The target was the ribosomal silencing factor RsfS from Atribacterota.

Target sequence: MYLKSNAKKIAIFFAQALEEKKAKDIVILDIKRISIIADYFIISTAQSTTHLKTLSNTIIKKLKESNINRNLIYEGNANTGWVLLDCGDVVIHLFSEEKRNYYHLEYIWQEAKKITAW

Starting antibody Fv, with each chain numbered sequentially: VH: EVQLLQSGAELVRPGALVKLSCKASGFTITKYIMHWVKQRPEQGLEWFGWIFPFSGNTIYDPKFQGKASITADTSSNTAYLQLSSLTSEDTAVYYCAGRNVYKGGIAYWGQGTSVTVSS VL: DVLMTQTPLSLPVSLGDQASISCRSSQSLMVFYGFIGLEWYLQKPGQSPKLLIYKVSNRASGVPDRFSGSGSGTDFTLKISRVEAEDLGVYYCFQTSEGPETFGGGTKLEIK

In silico complex, binder last:
Amino acid sequence: MYLKSNAKKIAIFFAQALEEKKAKDIVILDIKRISIIADYFIISTAQSTTHLKTLSNTIIKKLKESNINRNLIYEGNANTGWVLLDCGDVVIHLFSEEKRNYYHLEYIWQEAKKITAW
Amino acid sequence: EVQLLQSGAELVRPGALVKLSCKASGFTITKYIMHWVKQRPEQGLEWFGWIFPFSGNTIYDPKFQGKASITADTSSNTAYLQLSSLTSEDTAVYYCAGRNVYKGGIAYWGQGTSVTVSS
Amino acid sequence: DVLMTQTPLSLPVSLGDQASISCRSSQSLMVFYGFIGLEWYLQKPGQSPKLLIYKVSNRASGVPDRFSGSGSGTDFTLKISRVEAEDLGVYYCFQTSEGPETFGGGTKLEIK
């Protein structure tokens, strides 16, 4: 397992940061056994476009403030209701409720182990 | 064999309510996104919305919110489209169709149900 | 809403001709991981629509290889290398990259 303890700790760290900023329905998916895309997905719901921007900025800020040596790639647009923050082995999906229901990522990755408490 | 079998033709009055059914066989609707599509006479295809019966989630074209209600009954493997406050603009053929969540494309289509709204 | 514009509205052909149908979206259909929810359907007279192409260029099961799809961003094309009588009908592009999902206006492929 490459850096799996670091990746899981990083995923939990980001989930905690999202929880502090009142993100809804935060789920960590452990996908490392079923995909080479990443080790963990974090899926979370924002209540507004402004909230989605706040959550995005929080992750960016937390990455810079911590001893986490990862590059971050920002994709998508808060105005569209889906932002992807790609930290390599941890990928964060921030959704509006509408977009989360539309794309049903959790069902597509339903074979993944879910982590909903940390 | 995969099949979507839709309920029979409807002749209804303005202001009425109609509920159309779409029974799947050869697959389980909980593994599919179930779409509803409208086609007025000699017109193009118009997407109404879908239901994901596994979760119960629905998505509608905003133009049809309040007009349409999409539901599913997983125990009978059937999707439903309810249309309310019918007008002549609702005279059309209504298709149900299934997209496998893991595959691309809407591969399975019902035969269509004709709804005629006459005054 | 994503507007899907098809051209031409009517495409008269002789059997054996190549046919080309254009579909343009009002915004990019690219989603994450390279997914582009662009599909093509054929509706023959009196029949339900039939899936031809999904994800821009993937032929559905049983669709002959004379059908090909291409495009990216906002511009998409369906080509039929040699039109046969069974290919006549109305072709629709469809975007499923975001809701509300939308059809193009249709292109009627018909004999000259």

All structures and binding effects described here were predicted by computation, and none was measured in a laboratory.

When heavy K31W + heavy Y102F was applied to the starting design, predicted binding went down sharply. Heavy K31 had only grazed target Y107, whereas heavy Y102, in CDR-H3, had rested against that ring and hydrogen-bonded to target Q110. Phenylalanine lacks the hydroxyl for such a bond, and tryptophan adds considerable bulk. The variant could not be placed reliably on the target, however, so neither explanation could be checked.

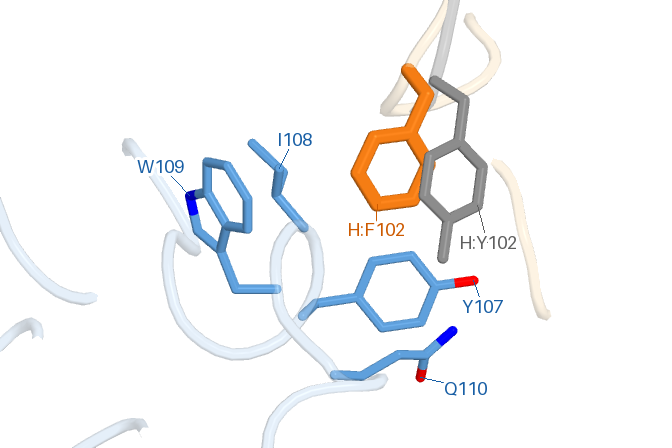
Heavy Y102F overlaid on the earlier pose near target Y107, I108, W109 and Q110, with the old side chain gray, the new one orange and target residues blue. Here and below, any dashes link polar atoms that lie close in one sampled model; only those that persist from model to model count as bonds in the text.

The computed outcome of heavy K31N + heavy V101S was a large loss of binding. Heavy V101 had packed against target Y107, which heavy K31 scarcely reached. A small, polar serine would plausibly cover an aromatic ring less well than valine, but no dependable complex emerged, and the two mutations were not separated.

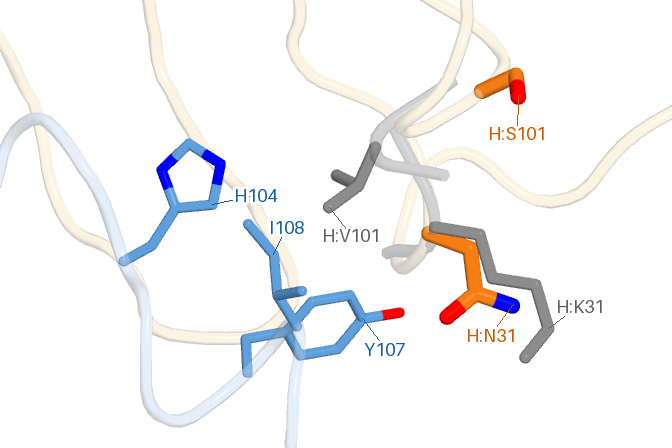
Heavy K31N + heavy V101S overlaid on the earlier pose, with target H104, Y107 and I108.

With heavy I59W + light E101W present, the binder's modelled hold on the target loosened greatly. Both original residues had lain against target Y102, and light E101 had also hydrogen-bonded to it. Two tryptophans may have crowded this tyrosine while depriving it of an acidic partner, although the variant's position was too uncertain to show this.

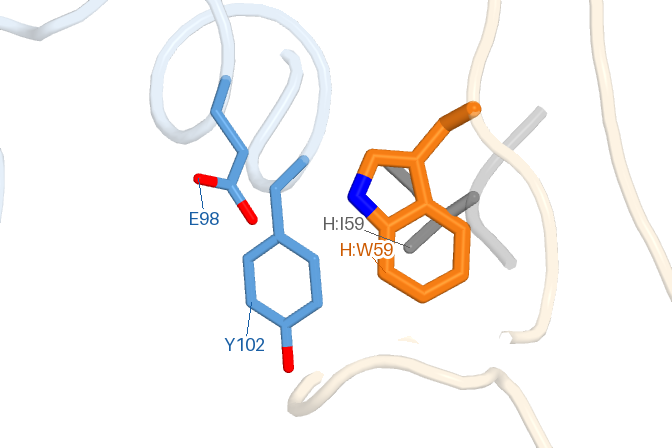
Heavy I59W with target E98 and Y102.

The heavy T30W + light T96M variant was predicted to bind far less tightly than the running best. Heavy T30 had sat at the fringe of target Y107, and light T96 had made a backbone hydrogen bond to target Y102. A backbone bond does not require a particular side chain, so the larger residues may instead have disturbed the fit of their loops. No trustworthy pose was available to settle the cause.

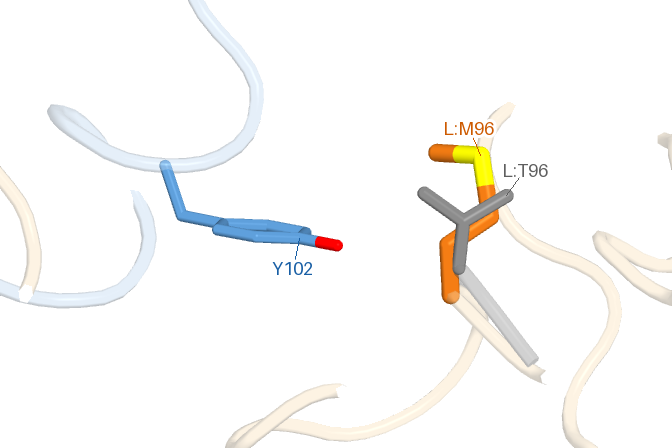
Light T96M overlaid on the earlier pose, with target Y102.

In silico, heavy F54K greatly lowered affinity for the target. This CDR-H2 phenylalanine had packed against target Y107, and with lysine in its place the antibody had no well-defined binding position. Because the mutation stood alone, the loss belonged to this position. A flexible, charged side chain was probably a poor substitute for a ring beside the tyrosine.

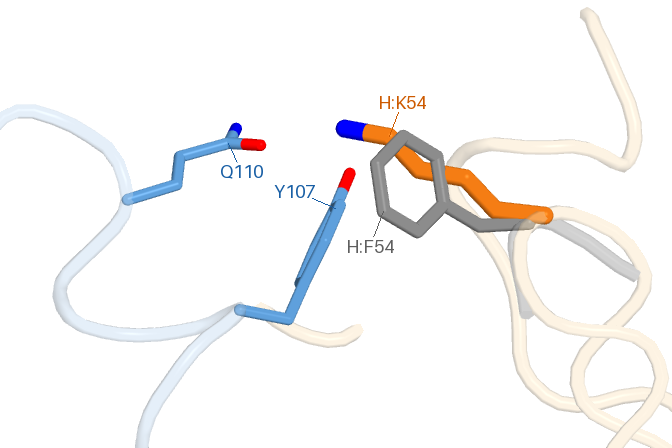
Heavy F54K overlaid on the earlier pose, with target Y107 and Q110.

When light F32I + light E101Q was introduced, the predicted complex was much weaker. Light F32, in CDR-L1, had covered target E75, G76, W82 and L84, while light E101 had hydrogen-bonded to target Y102. Isoleucine lacks a broad, flat face, and neutral glutamine generally accepts hydrogen bonds less strongly than glutamate. Either change could have mattered, but the new contacts could not be assigned with confidence.

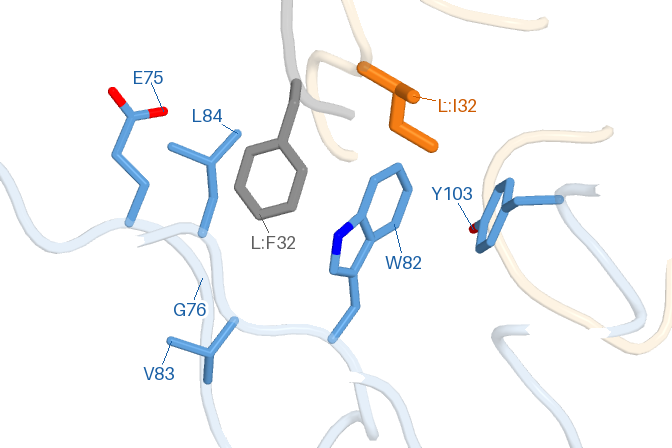
Light F32I overlaid on the earlier pose, with target residues including E75, G76, W82 and L84.

Applying heavy Y102L + light G99Y made predicted binding fall steeply. Leucine could not reproduce the hydrogen bond from heavy Y102 to target Q110, though it might still have packed against target Y107. Light G99 had just brushed target K99 and Y102, and a tyrosine may have been too large there. Without a reliable pose the cause remained open, and the starting design was still the running best.

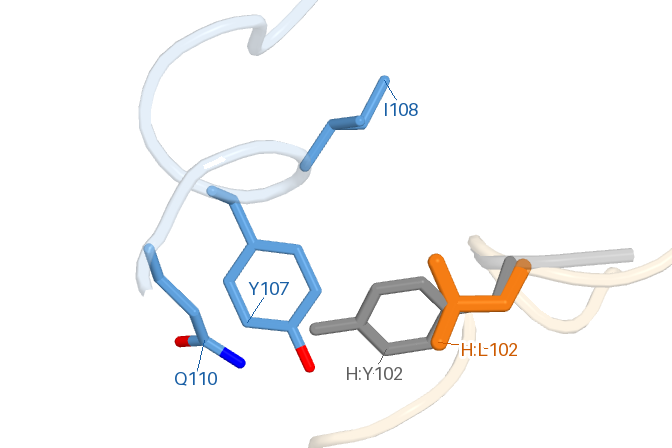
Heavy Y102L overlaid on the earlier pose, with target Y107, I108 and Q110.

The computed outcome of light E98D + light E101D was a gain in binding. Both mutations shortened an acidic CDR-L3 side chain while preserving its charge. Light E98 had only skimmed target K99, Y102 and Y103, whereas light D98 formed a salt bridge with target K99. Light D101 kept the hydrogen bond to target Y102 but no longer packed against it. The salt bridge was a plausible source of the gain, although neither mutation was tested alone. Both were carried forward in the new running best.

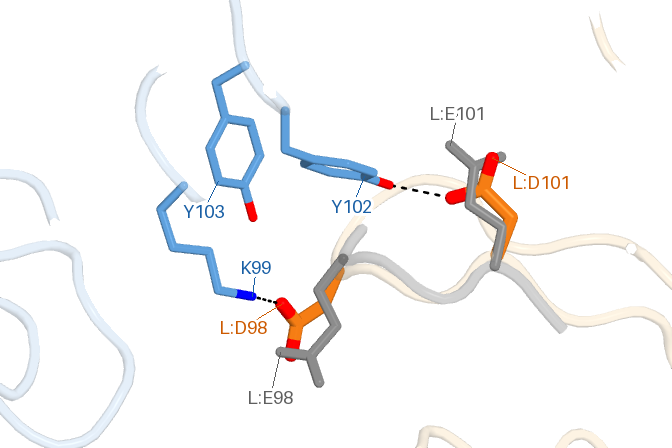
Light E98D + light E101D with target K99, Y102 and Y103.

With heavy W50M + light D98Y in place, the modelled hold on the target loosened severely. The pair removed both the indole ring that had lain against target Y102 and the carboxylate that had paired with target K99. Methionine offers less flat surface, and tyrosine carries no charge to complement a lysine. Either loss may have contributed, but the variant gave no credible bound arrangement.

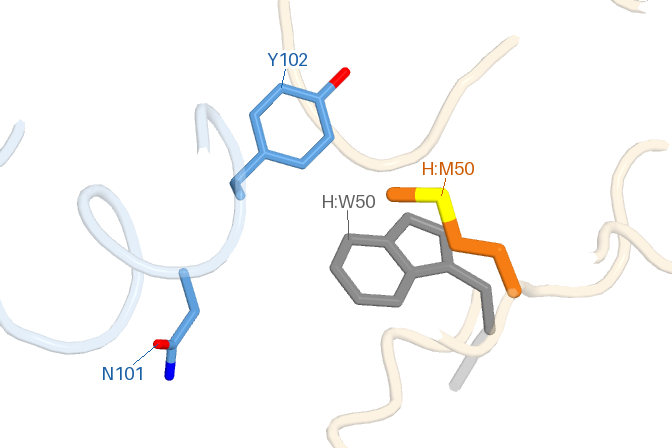
Heavy W50M with target N101 and Y102.

The heavy Y102I + light G99T variant was predicted to bind more tightly than the running best. Heavy Y102 had packed against target Y107 and I108 and hydrogen-bonded to target Q110 and the backbone of target Y107; isoleucine retained only the packing on that tyrosine. Light T99, meanwhile, settled against target K99 and Y102, which glycine had hardly reached. This added packing may have outweighed the lost bonds, although the mutations were not isolated. Leucine and tyrosine had fared badly at the same two positions, suggesting that size and shape mattered. Both mutations joined the running best.

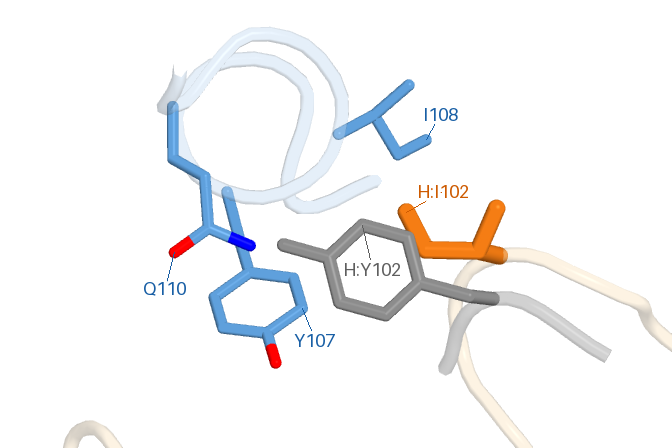
Heavy Y102I with target Y107, I108 and Q110.

In silico, light Y33N lowered affinity by a wide margin. The tyrosine had nestled against target I37, F41, L84 and H93, a largely hydrophobic patch formed mostly by strand residues. Asparagine made only glancing contact with target I37, and was probably too short and polar to cover this surface.

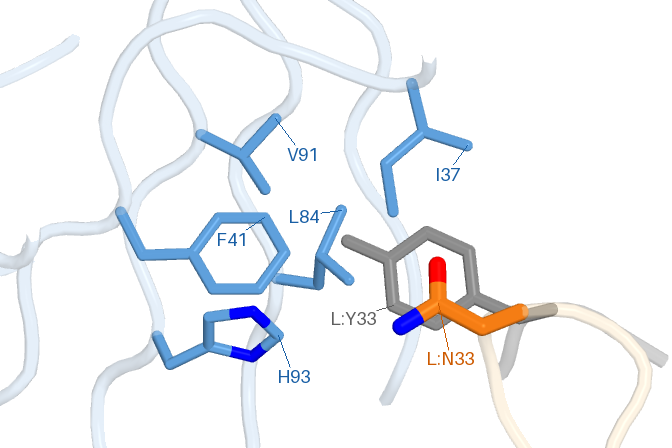
Light Y33N with target I37, F41, L84, V91 and H93.

When heavy I33D was introduced, the predicted complex was tighter. This CDR-H1 isoleucine had packed against target H104, and aspartate preserved the contact while adding a hydrogen bond. A histidine ring can donate a hydrogen bond to a carboxylate, which probably made aspartate the better partner. Elsewhere, light D101 gained packing against target Y102. The mutation was kept in the running best.

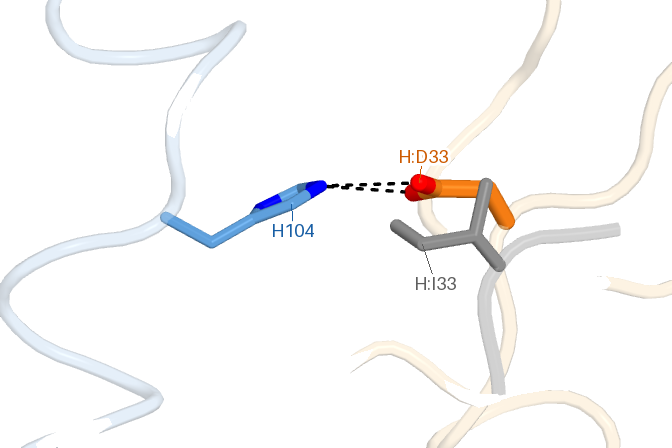
Heavy I33D with target H104.

When heavy F54Y was applied, predicted binding stayed essentially flat. Tyrosine lay against target Y107 as phenylalanine had, and its hydroxyl added no new contact. Together with the earlier lysine variant, this suggested that the aromatic ring was the useful feature here. The running best retained heavy F54.

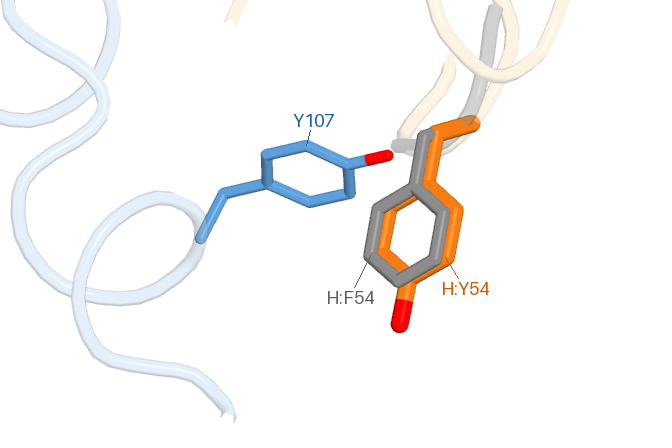
Heavy F54Y with target Y107.

The computed outcome of heavy N57I + light Y33N was a large loss of binding. Heavy I57 still touched target N101 but lacked the hydrogen bond that asparagine had made. Light N33 had no consistent target contact, whereas the tyrosine had covered the hydrophobic patch and hydrogen-bonded to target H93. Light F32 also lost contact with target E75 and G76, as did heavy I102 with target I108. Light Y33N had already been damaging alone, so any separate cost of heavy N57I was unclear.

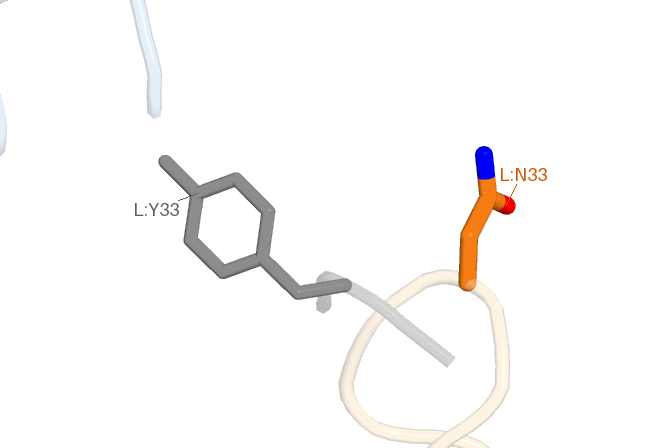
Light Y33N with the old binder overlaid on the new pose and no target residue near enough to be drawn.

With light F32P present, the binder's modelled hold on the target loosened. Proline kept contact with target W82 and reached target F95 and Y103, but gave up target E75, G76 and L84. Packing was also lost between light V31 and target W82, light Y33 and target H93, and heavy I102 and target I108. The losses on both sides of the proline suggested that its constrained backbone had reshaped CDR-L1.

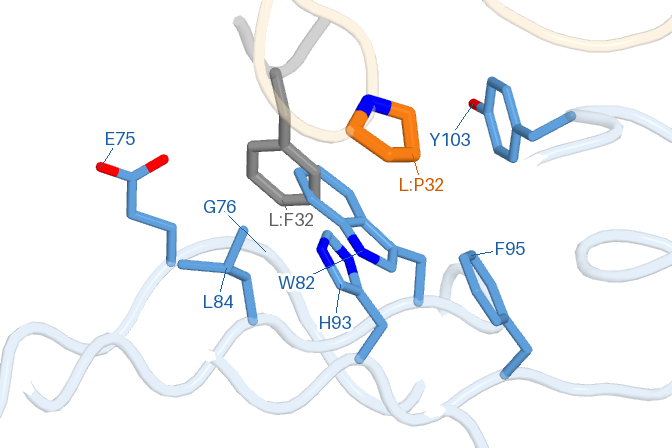
Light F32P with target E75, G76, W82, L84, H93, F95 and Y103.

Taken alone, on a design that now carried heavy I33D, light Y33N was predicted to bind far less tightly than the running best. Light N33 made a backbone hydrogen bond to target E75, replacing the tyrosine's packing on target I37, F41, L84 and H93 and its bond to that histidine. Farther away, light D98 lost its backbone bond to target Y102, light T99 parted from target K99, and heavy I102 from target I108. The new polar contact apparently could not compensate for the missing ring.

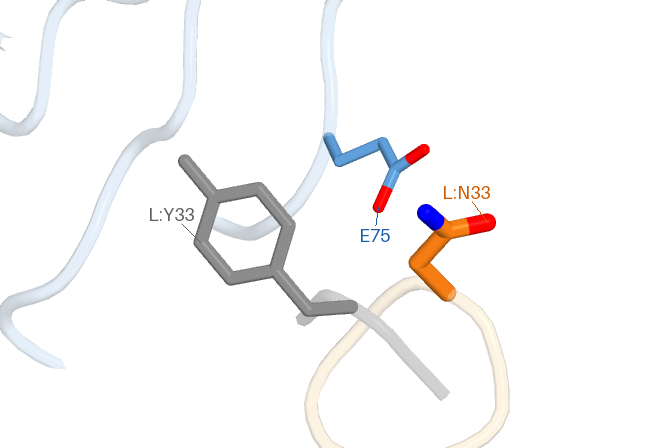
Light Y33N with target E75, the old binder overlaid on the new pose.

In silico, heavy I59H + light Y33L lowered affinity for the target. Heavy H59 kept the isoleucine's contacts with target E98 and Y102 and also reached target N101. Light L33, however, only grazed target I37, F41, L84 and H93, and made no hydrogen bond. Heavy I102 no longer packed against target I108, nor light D101 against target Y102. Hydrophobicity alone thus seemed insufficient at light position 33, although the histidine's share in the result was unknown. Neither mutation was kept.

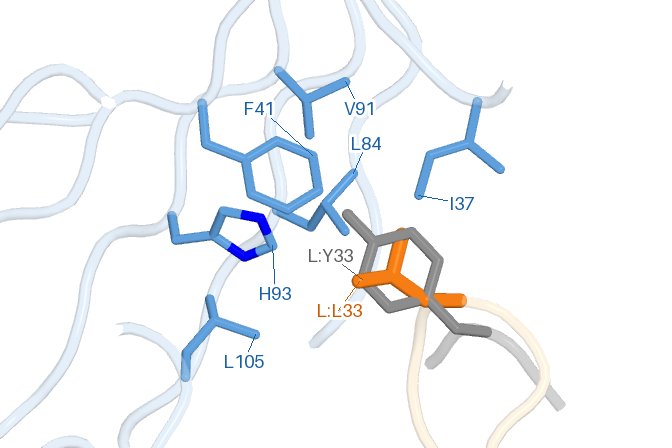
Light Y33L with target I37, F41, L84, V91, H93 and L105.

The best design overall carried heavy I33D + heavy Y102I + light E98D + light G99T + light E101D. It was predicted to bind far better than the starting design, and its interface was modelled with confidence.

Final sequence: VH: EVQLLQSGAELVRPGALVKLSCKASGFTITKYDMHWVKQRPEQGLEWFGWIFPFSGNTIYDPKFQGKASITADTSSNTAYLQLSSLTSEDTAVYYCAGRNVIKGGIAYWGQGTSVTVSS VL: DVLMTQTPLSLPVSLGDQASISCRSSQSLMVFYGFIGLEWYLQKPGQSPKLLIYKVSNRASGVPDRFSGSGSGTDFTLKISRVEAEDLGVYYCFQTSDTPDTFGGGTKLEIK

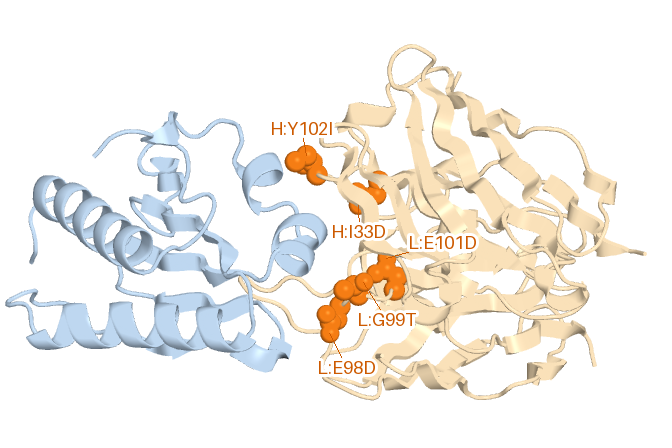
The whole final complex, with the target pale blue, the binder pale orange and side chains that differ from the start as orange spheres.

Overall, the predictions favored aromatic CDR-L1 residues over the target's strands: light F32 against target W82 and L84, and light Y33 against target I37, F41, L84 and H93. Around target Y107 and I108, they favored the nonpolar surface of heavy F52, F54, V101 and I102, with tyrosine serving about equally well at heavy position 54. Target H104 was better matched by a hydrogen-bonding aspartate than by isoleucine at heavy position 33.

At the target helix bearing K99 and Y102, the favored design combined packing from heavy W50 and I59 with short CDR-L3 side chains. Light D98 paired with the lysine, light D101 hydrogen-bonded to the tyrosine, and light T99 packed against both, while light T96 and S97 supplied backbone bonds. These preferences rested on paired mutations and were less certain individually. The predictions argued most directly against asparagine at light position 33, proline at light position 32 and lysine at heavy position 54. Variants that placed tryptophan or tyrosine at previously nonaromatic positions also fared poorly, though always alongside a second mutation.